Target, small ribosomal subunit protein bS18 from Bacillus subtilis: AGGRRGGRAKRRKVCYFTSNGITHIDYKDVDLLKKFVSERGKILPRRVTGTNAKYQRKLTAAIKRARQMALLPYVSGE

Starting antibody Fv, with heavy (HC) and light (LC) chains each numbered sequentially: VH: QVQLVQSGAEVKKPGSSVKVSCKASGGTFSDYFYHWVRQAPGQGLEWIGRILLSEDLINYNQKFKGRATITADKSTSTAYMELSSLRSEDTAVYYCARLSKSSTTALQYWGQGTLVTVSS VL: QIQLTQSPSSLSASVGDRVTITCSASSSVDFVYWYQQKPGKAPKAWIYYTSRLASGVPSRFSGSGSGTDYTLTISSLQPEDFATYYCQQNSGGVGTFGGGTKVEIK

Folding the sequences together gives this model.
């Protein structure tokens, strides 16, 4: 088939972590964590990113730890 | 320590199938991706596919869709790759490989390889 | 699906030389992995997530890149670095390997 438009398939059903084979999320991996926070620094929800529930919990913990260790900013504005 | 032990070498005729096994020891079997990679004599590495049993995720290189079937058995901690309709160009060493448990996801643990020879 | 093109396919260099191997993706990928393989042996994980060295890899190795263009660099080539190096990616759940770069010591 002509395949799915990449953005739609990527956005709806594909967990970044499981699709890329990432089963452990390191809070020091700032470049990875930045993909899952908004411009204001809010953690992006599962419905936006397609992250499965197990990995969303791991991601949230890693981002919160990165904030505590000053590797990522806290939410800006408000 | 994680070890991946593969089934022994096989000699097959064209048109037949081969099923290679990869028994994992150490750690939780179903929570890791197991990859299958082959290497024909004198050639580079070729990715066949992968499985993550806990999420029922299986992905294939498009080249092998329709011929490759990857499965796993949690009770025996064994991953399998079956390749059907064998041709001479399928002669290769077949590797299973598992990811590291760290945030780095390179294929850290490799089986010893299984030579599959397809000849008339 | 994404193809990875490595360049050069082979090279020969002297001990102490700086060596650079490139890996170009047919479309943007999130990161690449690098593997070292010596004759008769299974590959070894060498560089993770584009730039992170695997345990035991000497600091003369480095990786960099983003998007479609990635490199592995050996700052001062040593005799034990004779091997074939492969890049690999898993974006979208479908993995691919580059064709490999064979590094020979003069």

All structures are computed, and the effect of each mutation is inferred from the predicted interface rather than measured.

Round 1. Owing to HC Glu55Asp + HC Thr104Tyr + LC Gly93Tyr, the predicted complex strengthens, and this becomes the working design. The starting Fv has no reliable placement. Now HC Asp55 forms a salt bridge with target Lys54 and a hydrogen bond to target Tyr55. HC Tyr104 lies against target Asp29 and Leu32 and bonds to their backbone, while LC Tyr93 covers target Val14, Thr18 and Ser19, pairing backbones with Ser19. Any of the three could drive the gain.

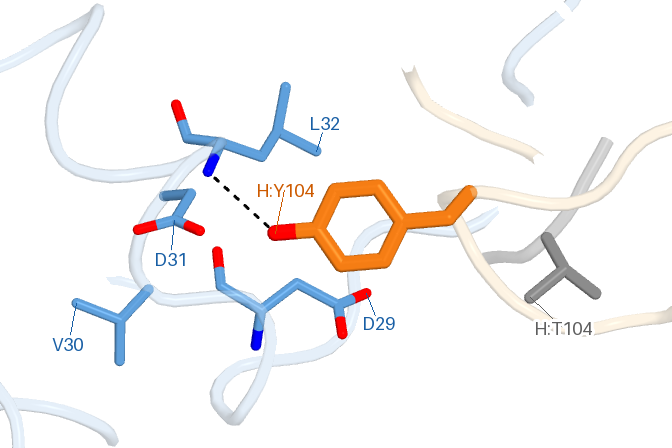
HC Thr104Tyr beside target Asp29 to Leu32, with the old side chain gray, the new one orange and the target's residues blue. Throughout, dashed lines are the polar contacts of just the one model drawn; some don't hold up in repeat predictions, and the text doesn't count them.

Round 2. Incorporating HC Tyr104Leu + LC Asp30Val + LC Phe31Tyr is expected to reduce affinity, so the set is dropped. The Fv no longer docks convincingly. Leucine cannot supply the hydroxyl of HC Tyr104, valine cannot repeat the hydrogen bond from LC Asp30 to target Asn20, and LC Tyr31 adds a polar group where phenylalanine meets target Tyr16, Asn20 and Ile22.

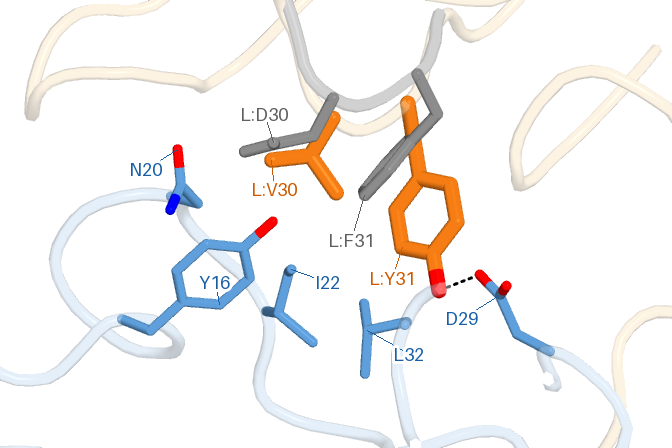
LC Phe31Tyr + LC Asp30Val with target Tyr16, Asn20 and Ile22, the old binder overlaid on the new pose.

Round 3. Carrying LC Phe31Val + LC Gly92Tyr + LC Tyr93His, the binder is predicted to bind worse than the working design, which stands. The small LC Val31 loses the phenylalanine's contacts, and LC Tyr92 only grazes the target. LC His93 holds target Ser19 but releases Val14 and Thr18. Reduced packing is a plausible cause.

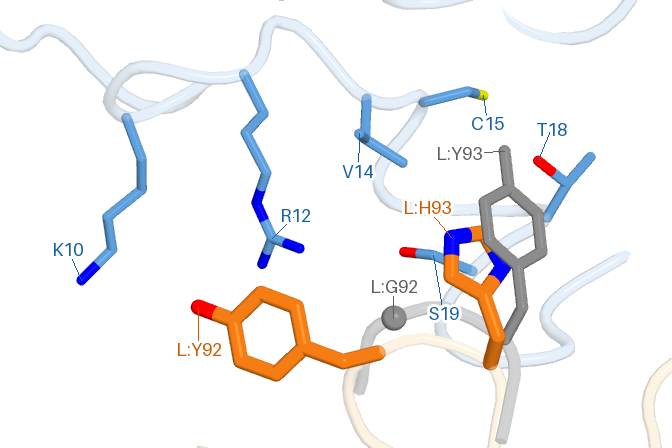
LC Tyr93His + LC Gly92Tyr near target Lys10, Arg12, Val14 and Ser19.

Round 4. For the HC Asp55Gln + HC Lys101His + LC Tyr93Lys variant, modelled binding deteriorates sharply, and the mutations are discarded. No dependable pose remains. Glutamine lacks the charge that pairs with target Lys54, and lysine puts a flexible cation where a ring covers target Val14. Either could matter, as could replacing HC Lys101 beside target His24.

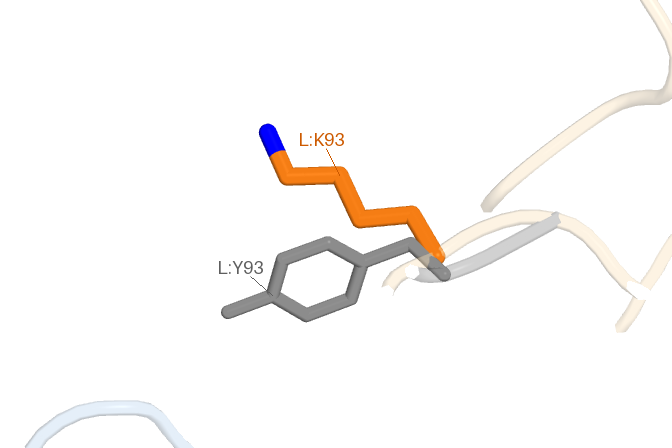
LC Tyr93Lys, with the old binder overlaid on the new pose.

Round 5. When HC Phe33Val + LC Asp30Tyr + LC Tyr93Trp is introduced into the working design, predicted binding declines steeply, and nothing is kept. Docking becomes uncertain. Valine may be too short to replace the HC Phe33 ring over target Gly21 and Thr23, while both LC mutations add bulk near target Ser19 and Asn20.

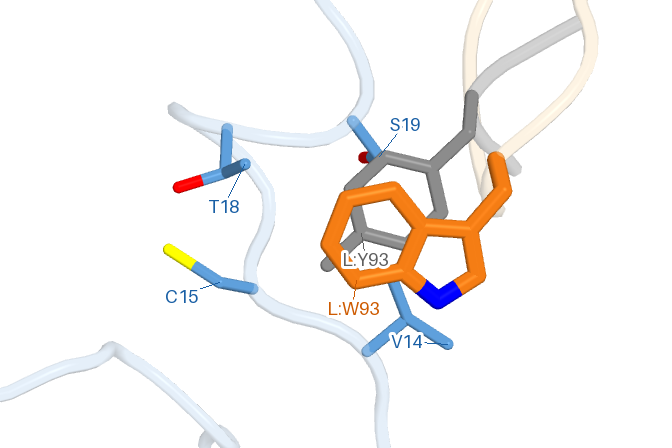
LC Tyr93Trp with target Val14, Cys15, Thr18 and Ser19.

Round 6. If HC Leu57Glu is introduced, binding is expected to stay about the same, so the working design is unchanged. Leucine rests on target Thr18, whereas glutamate hardly reaches it. HC Arg50 also loses its bond to the target Ser19 backbone, while HC Lys101 settles against target His24. The leucine's contact appears dispensable.

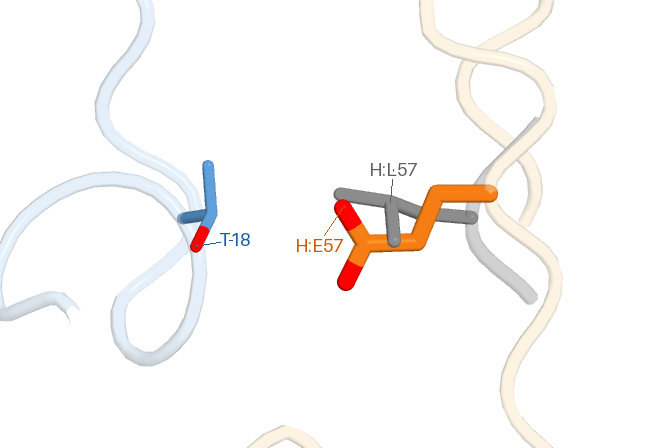
HC Leu57Glu beside target Thr18.

Round 7. Owing to HC Leu99Pro, the modelled complex strengthens, and proline joins the working design. Leucine only brushes target Gly21 and proline makes no lasting contact, but HC Thr105 now packs against target Gly21 and Ile22. The benefit looks indirect: proline restricts the backbone and may hold the third HC loop in a shape that suits the target.

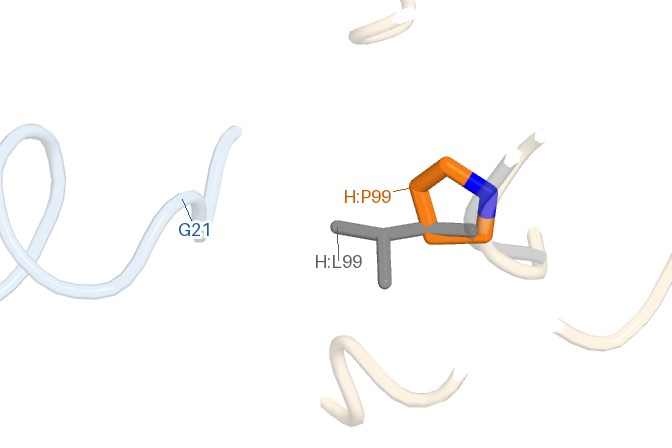
HC Leu99Pro near target Gly21.

Round 8. Incorporating HC Ser30Thr + HC Leu53Pro + HC Leu57Glu leaves predicted affinity about level, and the set is not adopted. The first two positions stay off the target, and HC Glu57 again makes little of target Thr18. A new salt bridge from LC Asp30 to target Arg12 may offset lost hydrogen bonds to target Ser19 and Tyr55.

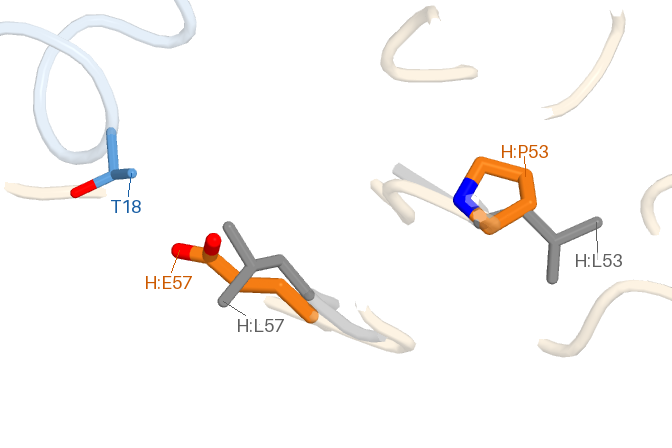
HC Leu57Glu + HC Leu53Pro with target Thr18.

Round 9. Carrying LC Tyr93Asn, the binder is predicted to bind like the working design, which retains tyrosine. Asparagine gives up target Val14 and Thr18 but preserves both the packing and the backbone hydrogen bond at target Ser19. This suggests that the Ser19 contact matters more here than the aromatic ring.

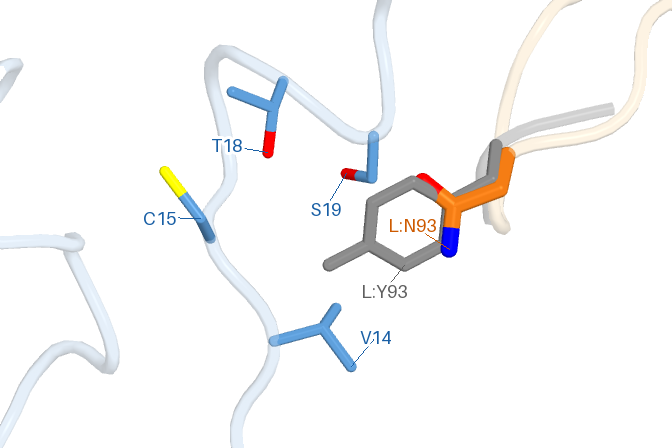
LC Tyr93Asn with target Val14, Thr18 and Ser19.

Round 10. For the HC Thr105Tyr + LC Tyr49Ile + LC Asn90Tyr variant, computed binding persists essentially unchanged, and nothing carries forward. HC Tyr105 still covers target Gly21 and Ile22 and adds a bond to the target His24 backbone. LC Tyr90 stays on target Asn20, while LC Ile49 sheds marginal contacts. HC Phe33 and HC Leu52 come off target Thr23, perhaps cancelling any gain.

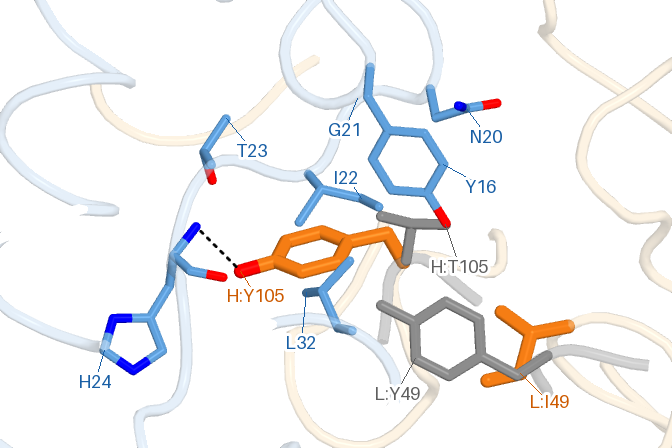
HC Thr105Tyr + LC Tyr49Ile with target Tyr16, Gly21, Ile22, His24 and Leu32.

Round 11. When HC Leu57Glu is introduced again, now alongside HC Pro99, predicted binding holds steady, and leucine stays. Glutamate skims target Ala1, Gly3 and Thr18. HC Ile58 gains backbone bonds to the target's first residues, but HC Thr105 loses its packing and LC Arg52 its salt bridge to target Asp29, an apparently even trade.

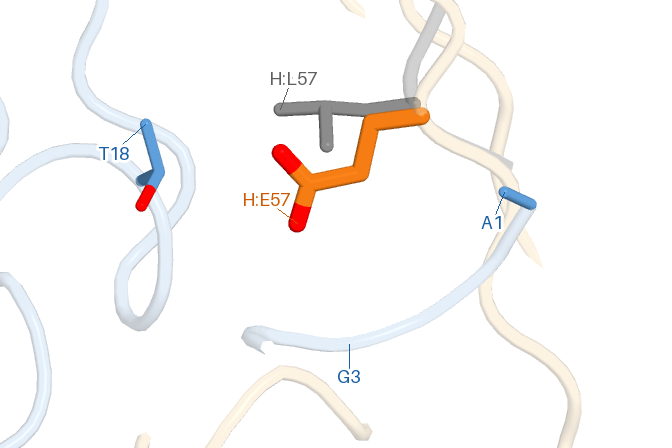
HC Leu57Glu with target Ala1, Gly3 and Thr18.

Round 12. If HC Leu52His + HC Ser103Leu + LC Asn90Leu is introduced, binding is expected to remain similar, and the working design stands. Histidine takes over the packing on target Thr23, and LC Leu90 loosens from target Asn20. HC Leu103 forfeits the serine's hydrogen bonds to target His24, Asp26 and Asp29. These may be expendable, or new contacts such as HC Tyr104 on target Ile22 may compensate.

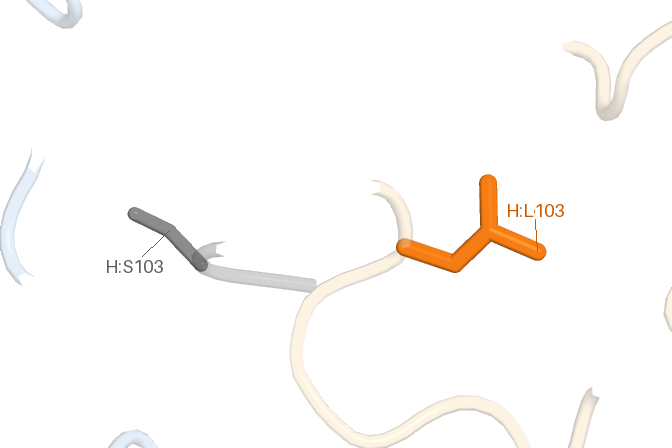
HC Ser103Leu, with the old binder superposed on the new pose.

Round 13. Owing to HC Phe33Thr + LC Tyr49Leu + LC Tyr93Gln, the predicted complex weakens, and the set is dropped. LC Leu49 gains packing on target Asp29 and Leu32, and LC Gln93 still holds target Ser19, but HC Thr33 only skirts target Asn20 and Gly21. The Fv shifts, and HC Asp55 loses its salt bridge to target Lys54. Removing the HC Phe33 ring may help unseat it.

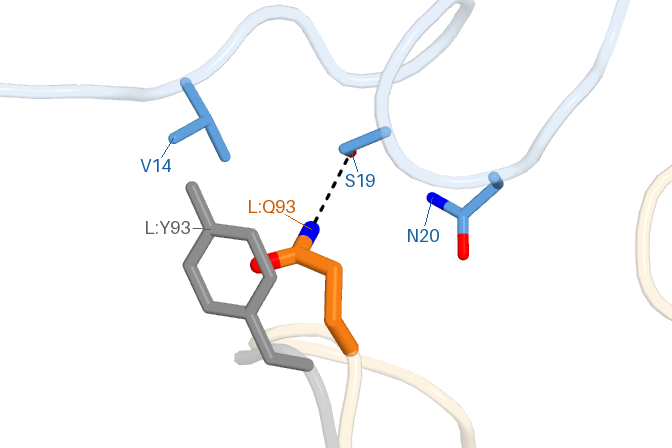
LC Tyr93Gln with target Val14, Ser19 and Asn20, the old binder overlaid on the new pose.

Round 14. Incorporating HC Arg50Leu + HC Ser103His + LC Tyr93Ser greatly reduces predicted affinity, and none is retained. The Fv has no clear placement. Leucine cannot replace the hydrogen bonds from HC Arg50 to the backbone of target Thr18 and Ser19. Since the other two positions tolerate some change, that loss is the leading suspect, though it is not isolated.

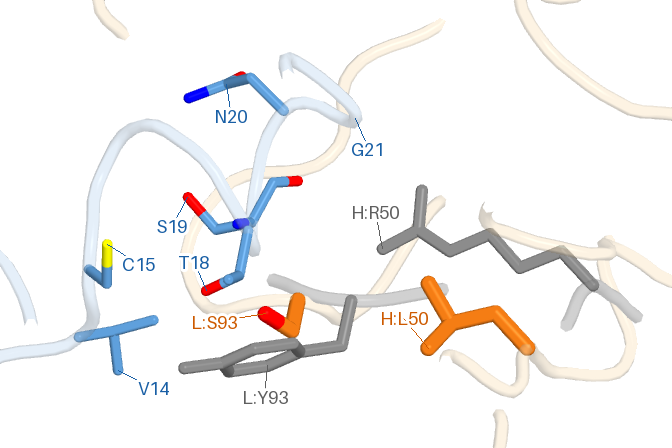
LC Tyr93Ser + HC Arg50Leu with target Val14 and Thr18 to Gly21.

Round 15. Carrying HC Lys101Asn, the binder is predicted to bind worse than the working design, so lysine stays. Both side chains merely brush target His24, so the local contacts do not explain the result. The losses lie elsewhere: LC Asp30 and LC Ser91 release target Asn20, and LC Arg52 releases target Asp29.

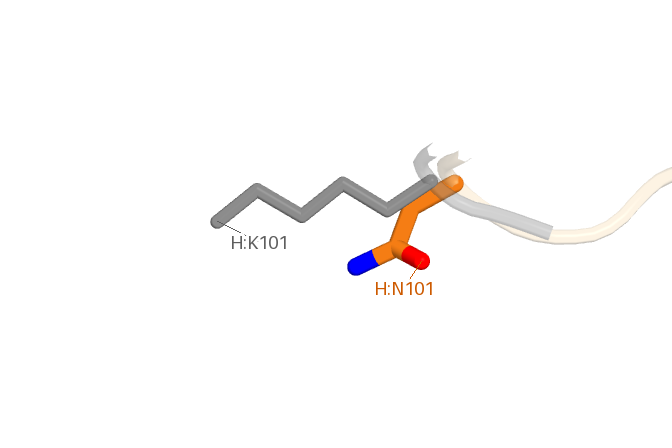
Close-up of HC Lys101Asn.

Round 16. For the HC Leu57Glu + HC Thr105Ser + LC Val32Ile variant, modelled binding improves, and all three enter the working design. HC Ser105 stays on target Gly21 and bonds to the target Asn20 backbone, leaving target Ile22 to HC Tyr104. LC Gly92 gains a backbone bond with target Ser19. Neither HC Glu57 nor LC Ile32 makes steady contact. The smaller serine may allow a closer fit, though an indirect contribution from the others is possible.

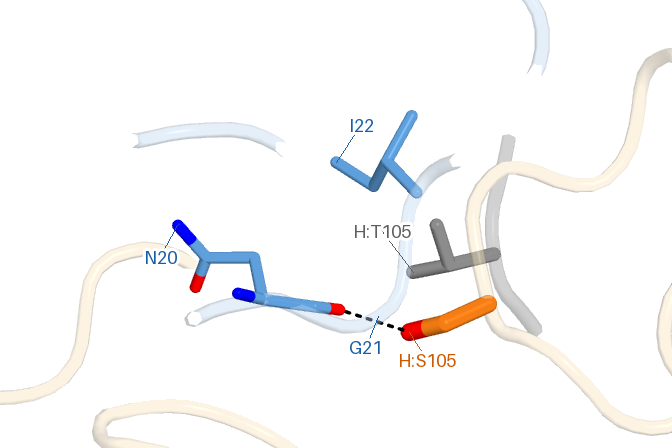
HC Thr105Ser with target Asn20, Gly21 and Ile22.

Round 17. When HC Asp31Asn + HC Tyr104Phe + LC Phe31Leu is introduced, predicted binding declines sharply, and the set is discarded. HC Asn31 keeps the backbone bond to target Thr23, and LC Leu31 still meets target Asn20. HC Phe104, however, loses the hydrogen bond to target Asp29 and the packing on target Ile22, and HC Ser105 disengages. The missing tyrosine hydroxyl is a likely contributor, but is not tested alone.

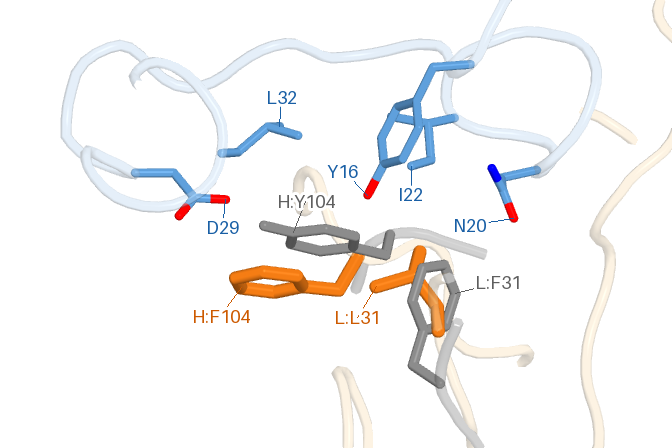
HC Tyr104Phe + LC Phe31Leu with target Asn20, Ile22 and Asp29.

Round 18. If HC Phe33Val + LC Asp30Thr + LC Arg52Asn is introduced, binding is expected to weaken greatly, so the working design stands. No settled pose emerges. LC Asp30 is by now only a glancing contact, so the likelier costs are the ring over target Gly21 and Thr23 and the positive charge paired with target Asp29.

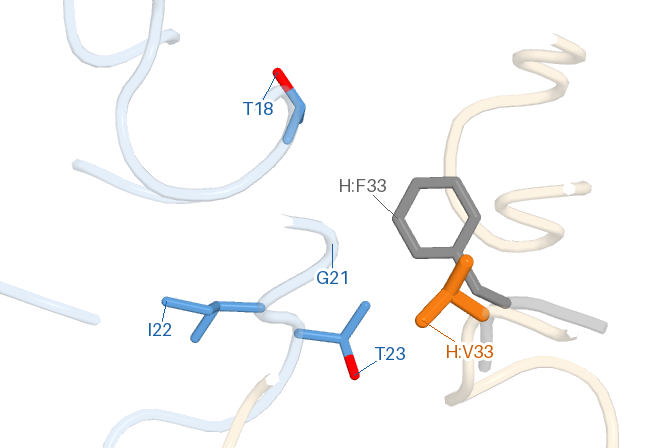
HC Phe33Val with target Thr18, Gly21, Ile22 and Thr23.

Round 19. Owing to HC Tyr32His + HC Phe33Tyr + HC Ser105Gln, the computed complex weakens, and the mutations are dropped. HC His32 stays off the target, and HC Tyr33 preserves the ring's packing. HC Gln105 trades the bond to the target Asn20 backbone for one to target Thr23, while hydrogen bonds to target Ser19 and Tyr55 disappear. The larger side chains at HC 33 and 105 may nudge neighbouring loops out of register.

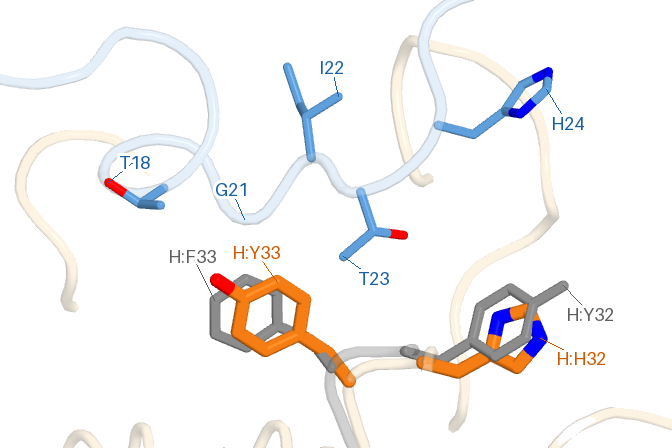
HC Phe33Tyr + HC Tyr32His with target Gly21, Thr23 and His24.

The best design overall comes from round 16 and includes the mutations of rounds 1 and 7: VH: QVQLVQSGAEVKKPGSSVKVSCKASGGTFSDYFYHWVRQAPGQGLEWIGRILLSDDEINYNQKFKGRATITADKSTSTAYMELSSLRSEDTAVYYCARPSKSSYSALQYWGQGTLVTVSS VL: QIQLTQSPSSLSASVGDRVTITCSASSSVDFIYWYQQKPGKAPKAWIYYTSRLASGVPSRFSGSGSGTDYTLTISSLQPEDFATYYCQQNSGYVGTFGGGTKVEIK

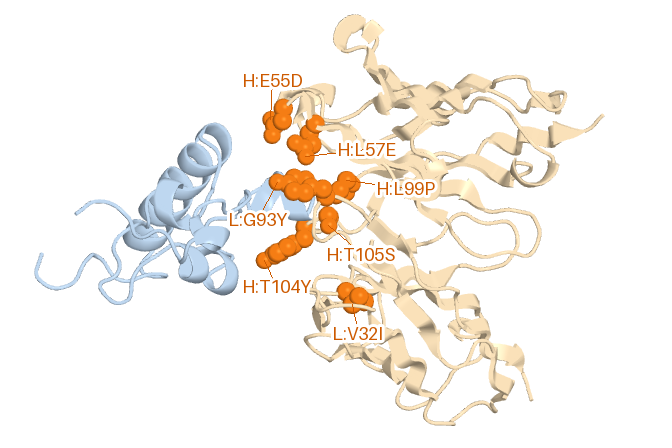
The final complex, with the target pale blue, the binder pale orange and side chains that differ from the start as orange spheres.

This design is predicted to bind far better than the start, although its modelled interface is only moderately certain. The predictions favor a binder that follows target Thr18 to His24, combining flat packing with hydrogen bonds to the backbone. HC Phe33 covers target Gly21 and Thr23, while HC Arg50, the small HC Ser105 and the backbones of LC Gly92 and LC Tyr93 bond along target Thr18 to Asn20. Around this core they favor an acid at HC 55 for target Lys54, and tyrosine at HC 104 and a positive charge at LC 52 for target Asp29.

Single mutations support proline at HC 99 and lysine at HC 101, and show latitude for glutamate at HC 57 and asparagine at LC 93. The other preferences rest on grouped mutations and are less certain. With that caution, the predictions argue against shrinking HC Phe33, removing the hydroxyl of HC Tyr104, or neutralizing HC Arg50, HC Asp55 or LC Arg52.